Shaping a minibinder for an Actinomycetes nucleotidyltransferase domain-containing protein

How can a small helical protein cover a surface where oily side chains and aromatic rings lie among charged groups and exposed backbone? Burying the oily parts is generally favorable, but polar groups shut away from water need new partners. That is the problem posed by this site on a nucleotidyltransferase domain-containing protein from Actinomycetes.

The target, possibly one domain of the full protein: MSAPWTIALATVAEQLNGDRIEWMLLGSAATALRGVPIVPGDIDIAVLTADGVTRAATVLPTPDALDAPERIQSGVPSDWISTAAEPTLQFGHIRERWTFGRWMIDGVKVELAHIDQPAVAALMIETRARLVWHERETLNCHGQPVPTVPIEVQLATMIARQQDTRLDATMAAIDTTRLNLPLLRRAISDKQAEVPAMTVPQSLQRLLTIAQTTTD

The starting binder, 71 residues long: MSLAQKIVDEMNELFKEVEARYASNYDRMTQASKDEYDELMKQDNDAIGRKDFEEALEVVKKLFEVVKRAD

Co-folded model of the target and the binder:
């Protein structure tokens, strides 16, 4: 039996791909899709444009206002979801504006976001937004192509956050001979600028050193 | 209108006032106020990233008080 989150992801991928919305799977779902034995709590998706988030609301299962207002009235603001009347929230600073949408799909929370002018505050996506979008890796979920954040970016984040167990599990699940080592070096360097005390594990240091001496 | 939208709308409108006063008052602000502003901006970004809109609004209110000191 397929995990519920993979069914939700395949549904989202079918709709976003079918409407030609430029998107990228992020976070723990991107890690889990590569075979790491974790269960993502949410499905997090970056969208290339603010208009893309609005267009997503027209193809995703967006409830009408009558269903959502009663649920929202009984909950905290953090329970907000996209409805036909309020498909997105726009918030943030002039230098970092969010266009955000949220859906419940097959019991899984799915979040879509565009962040305009990714600058100082936004984490890995903002520092390498163009390069990260260019280097998306297409994975597969129930026959649907899933454009996904490069694993090299995720590895750098795991190192910076000291997620040693997840890092080890990820390295065991992926084919390390296929790593884009220039991208990995760049991602680690960017994270070291943000987290100066960051320590790169010896296994990754050896991998990066071997690649430098082999010259192919 | 949902509660989340009302909070976000209030936050967005107040932040416009914060930015206008920051721009107008910058040369009159003390270094301590500028440092406090920068720290609160970090807190606001963090709250926004967590979708804690109530916390984000409270941080923007504090930003407003900081910039208003130099009116």

Every structure and outcome here is a computed view of the interface, and none is a laboratory measurement. Each variant makes its swaps in the binder, working from the best design so far.

1. What happens with F15M in the first helix and I48R in the second? Result: the pair is predicted to be strongly deleterious. In the starting binder, Phe15 rests on target His93, and Ile48 on target Phe91 and Trp98. The variant cannot be placed reliably on the target. Losing a ring or bringing charge to an aromatic patch could each be responsible. The starting design stays.

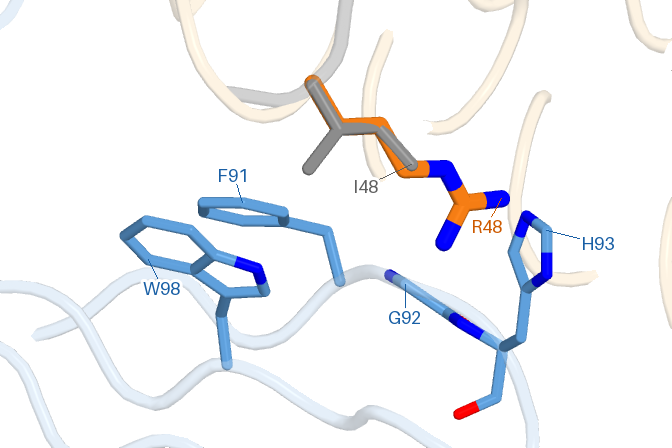
The I48R swap, overlaid on the earlier pose, with the old side chain gray, the new one orange, and target Phe91, His93 and Trp98 blue. Only one of the repeated predictions is pictured each time, with dashes for its possible hydrogen bonds; the description keeps to bonds found in a majority of the models.

2. How does E19W, in the first helix, fare? Result: it is far inferior by the score and is dropped. The binder's Glu19 lies against target Ile94. Tryptophan might seem a natural partner for that oily residue, but no dependable arrangement emerges, perhaps because the ring is too bulky here.

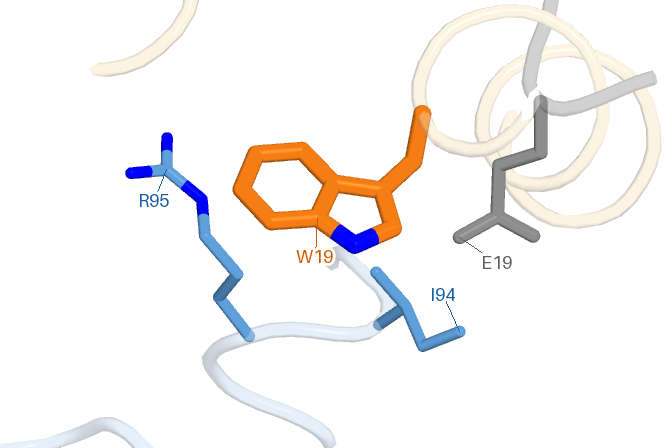
The E19W swap beside target Ile94 and Arg95.

3. What about E19D at the same position? Result: it is predicted to be beneficial and is carried forward. The binder's Asp19 keeps the negative charge on a shorter side chain and only grazes target His93 and Ile94. Binder Phe15 gains contact with target Gly92, while binder Asn45 loses its hydrogen bond to target His93. A smaller residue may let the helix settle better, though the contacts alone do not explain the gain.

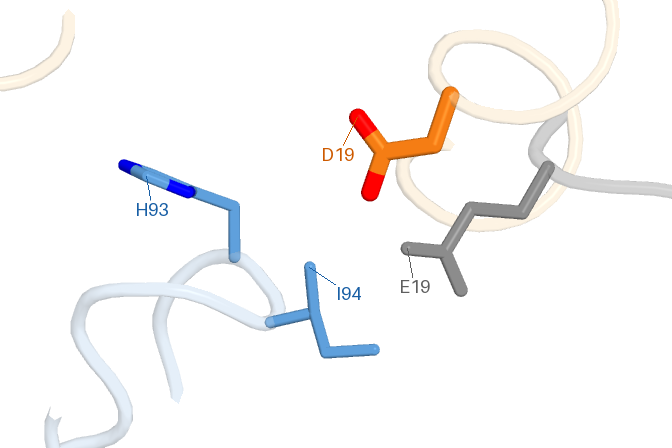
The E19D swap beside target His93 and Ile94.

4. What follows from L3I in the first helix with F53R in the third? Result: the variant is far inferior, and neither swap is kept. Beforehand, binder Leu3 touches target Pro77, and binder Phe53 sits on target Leu89 and Phe91. Afterward, the binder's placement is uncertain. Charge on a hydrophobic patch seems the likelier cause, but this pair cannot establish that.

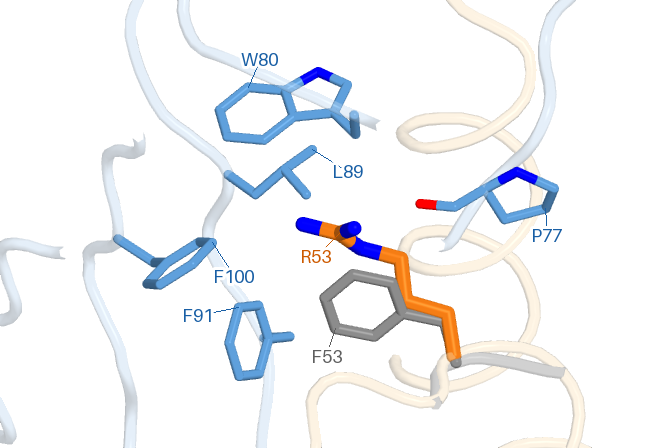
The F53R swap, overlaid on the earlier pose, near target Leu89, Phe91 and Phe100.

5. How do Q5K in the first helix and N45Y in the second work together? Result: they are predicted to be strongly beneficial, and both are kept. Binder Gln5 at this stage touches only target Leu89, whereas Lys5 also reaches the target's oppositely charged Glu86. Binder Asn45 merely brushes target His93 and Glu96, whereas Tyr45 lies against both and hydrogen-bonds to the histidine. Longer reach may help at either position.

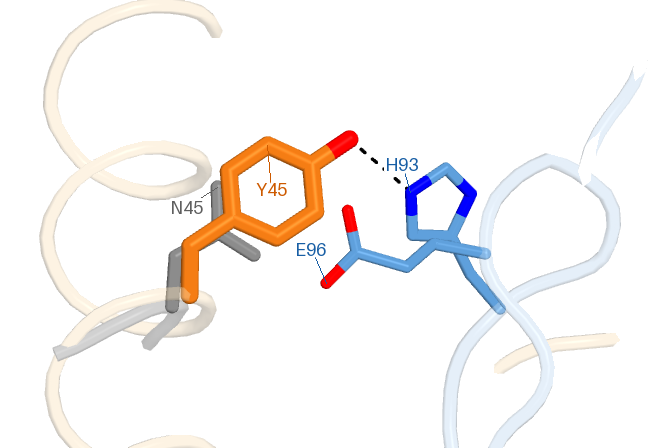
The N45Y swap beside target His93 and Glu96.

6. What do S2P, in the opening loop, and F15L do? Result: this variant falls far below the best design so far and is discarded. Binder Ser2 hydrogen-bonds to target Glu86 through both backbone and side chain. Proline has neither an amide hydrogen nor a hydroxyl, and it just skims target Trp80. Binder Leu15 still meets target Gly92 and His93, while the hydrogen bond to that histidine passes from binder Tyr45 to Asp44. The lost serine bonds are a plausible cause, though leucine may contribute.

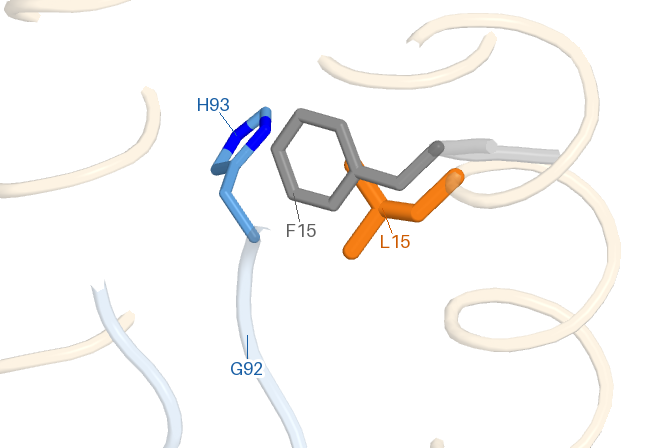
The F15L swap beside target Gly92 and His93.

7. What is the effect of A4F, early in the first helix? Result: it is predicted to be highly deleterious, so alanine stays. Binder Ala4 nestles against target Pro77 and Trp80, while Phe4 meets target Trp80 and Leu89. Despite some new contacts elsewhere, binder Ser2 loses both bonds to target Glu86, and binder Leu3 leaves target Pro77. The ring probably pushes this end of the helix out of position.

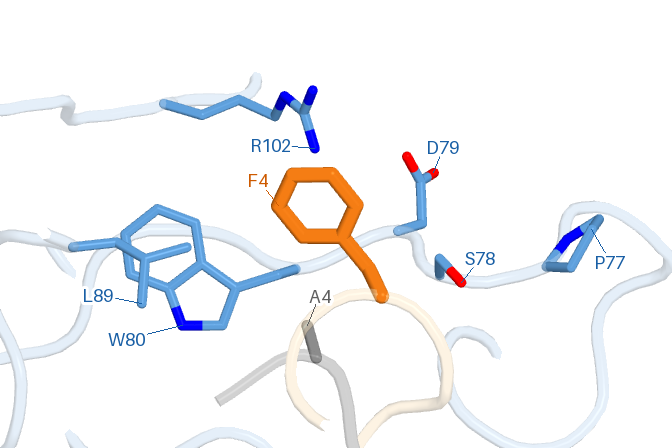
The A4F swap among target Pro77, Trp80 and Leu89.

8. How about V8G in the first helix, with K51Y in the loop after the second? Result: the pair is much inferior by the score and is set aside. Binder Val8 covers target Phe91, and binder Lys51 lies along target Phe91, Trp98 and Phe100. The variant yields no trustworthy complex. Glycine removes an oily contact and tends to loosen helices, but the tyrosine could also be at fault.

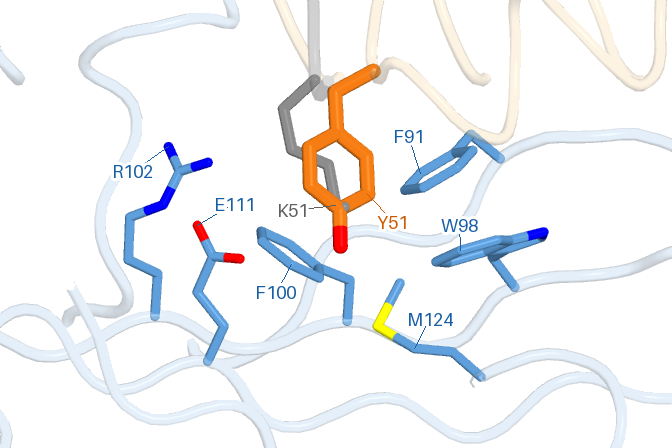
The K51Y swap near target Phe91, Trp98 and Phe100.

9. What comes of pairing L3K with F15W? Result: the variant is superior and becomes the best design so far. Binder Lys3 only grazes target Gly75 and Pro77, giving up leucine's packing on the proline. Binder Trp15 keeps phenylalanine's contacts with target Gly92 and His93. Nearby, binder Met11 gains target Phe91, and binder Asn12 and Asp19 form hydrogen bonds to the target backbone at Gly92 and Ile94, respectively. A better-seated first helix may outweigh binder Tyr45 losing its hold on target His93, though neither swap can be credited alone.

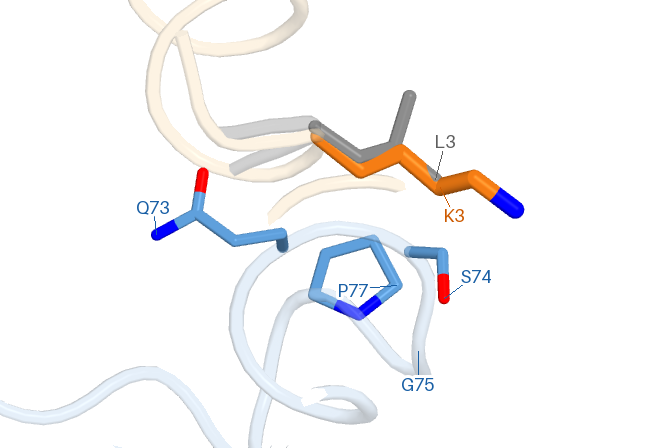
The L3K swap near target Gly75 and Pro77.

10. Where do S2Y and the third-helix swap E54K lead? Result: they are predicted to be strongly deleterious and are not kept. Binder Lys54 touches target Pro77 as the glutamate does, but binder Tyr2 finds no stable partner in place of serine's two bonds to target Glu86. That again suggests the serine matters, although the charge reversal may also carry a cost.

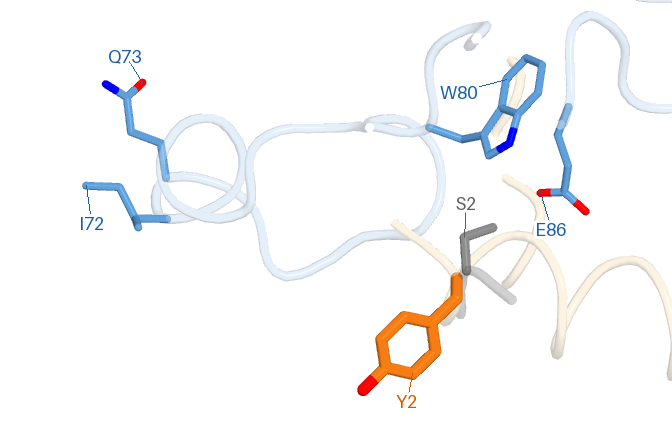
The S2Y swap near target Trp80 and Glu86.

11. What if M11F, in the first helix, accompanies K51W? Result: the variant is far inferior and is dropped. Binder Phe11 trades methionine's contact with target Phe91 for a faint touch on Gly92. Binder Lys51 now rests on target Trp98 and Phe100, whereas Trp51 spreads over target Pro77, Ser78, Leu89, Phe91 and Phe100. Meanwhile, binder Trp15, Tyr37 and Ile48 lose their respective contacts with target Gly92, Arg95 and Trp98. The added bulk may shift the binder off that side of the site.

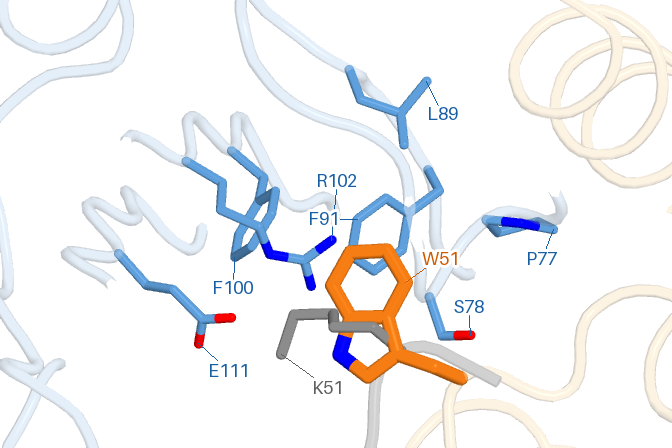
The K51W swap among target Pro77, Leu89, Phe91 and Phe100.

12. How does F53R behave on its own? Result: it is predicted to be severely deleterious, and phenylalanine stays. With the binder's ring gone from target Leu89 and Phe91, no reliable placement is found. This time the swap is isolated, supporting the inference that the oily patch accommodates arginine poorly.

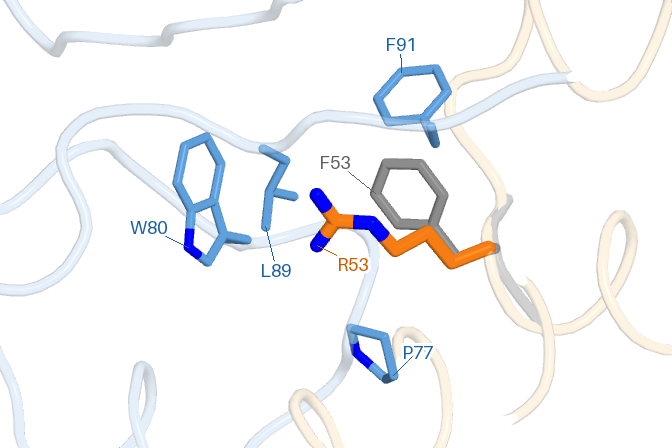
The F53R swap, overlaid on the earlier pose, near target Trp80, Leu89 and Phe91.

13. What do K5L and I7T, both in the first helix, bring? Result: the pair is much inferior by the score and is left behind. Binder Lys5 contacts target Glu86 and Leu89, and binder Ile7 contacts target Pro77. The variant's position is too uncertain to assign contacts. Either the lost positive charge or the smaller, more polar threonine might explain it.

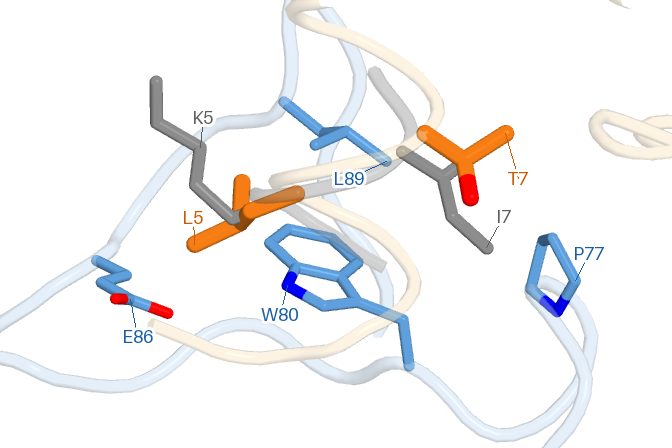
The K5L and I7T swaps near target Pro77, Glu86 and Leu89.

14. What happens when M1K, at the binder's tip, joins W15E? Result: the prediction is strongly deleterious, so neither is adopted. Binder Met1 hardly reaches target Glu86, while binder Trp15 covers target Gly92 and His93. The variant has no convincing fit. Exchanging a broad ring for an acid is the more likely cause, though it is not tested alone.

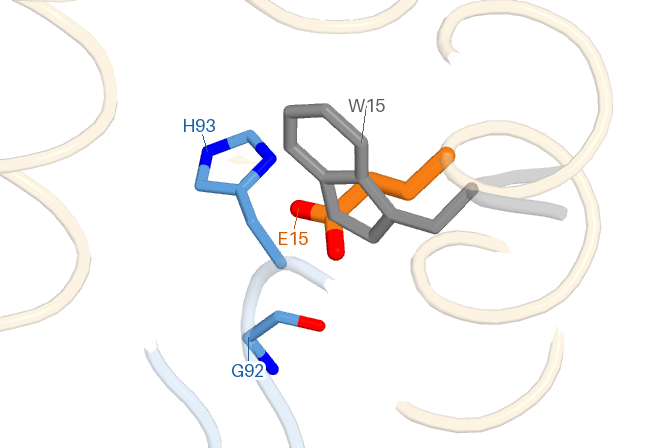
The W15E swap beside target Gly92 and His93.

15. How does F53W compare? Result: it is far inferior and is not kept. Binder Trp53 retains phenylalanine's contacts with target Leu89 and Phe91 and adds the target's Pro77, Ser78, Trp80 and Phe100. However, binder Ser2 loses its backbone bond to target Glu86, and binder Asn12 and Trp15 both lose target Gly92. The larger ring appears to gain local contact at the expense of the wider fit.

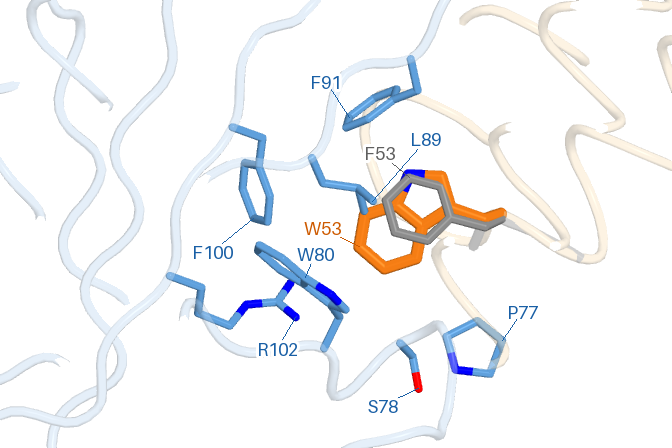
The F53W swap among target Pro77, Trp80, Leu89 and Phe91.

The overall best is variant 9, which carries L3K, Q5K, F15W, E19D and N45Y. It is far superior to the start by the score, and its interface is predicted with confidence.

Its sequence: MSKAKKIVDEMNELWKEVDARYASNYDRMTQASKDEYDELMKQDYDAIGRKDFEEALEVVKKLFEVVKRAD

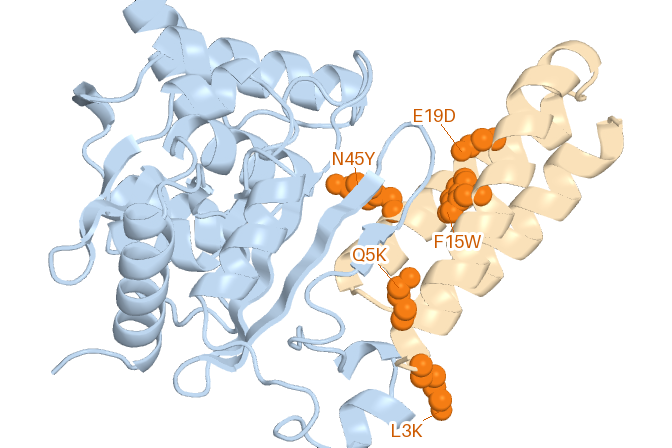
The whole final complex, with the target pale blue, the binder pale orange, and side chains that differ from the start as orange spheres.

What does this target want? The predictions favor hydrophobic side chains of fitting size around the target's Leu89, Phe91 and Trp98, supplied by binder Val8, Met11, Ile48 and Phe53, with binder Lys51 lying along target Trp98 and Phe100. Binder Ala4 and Ile7 cover target Pro77. Polar anchors surround this core: binder Ser2 bonds to target Glu86, binder Asn12 and Asp19 to the target backbone, and binder Tyr37 to target Arg95.

Single swaps give the clearest predicted preferences in the binder: a small residue at 4, a short acid at 19 and phenylalanine at 53. Lysine at 3 and 5, tryptophan at 15 and tyrosine at 45 are favored only as members of pairs. The predictions argue against arginine at 53, against oversized rings at 4, 19 and 53 and, less directly, against replacing the serine at 2. Extra contact at one position is a poor trade when it displaces the anchors elsewhere.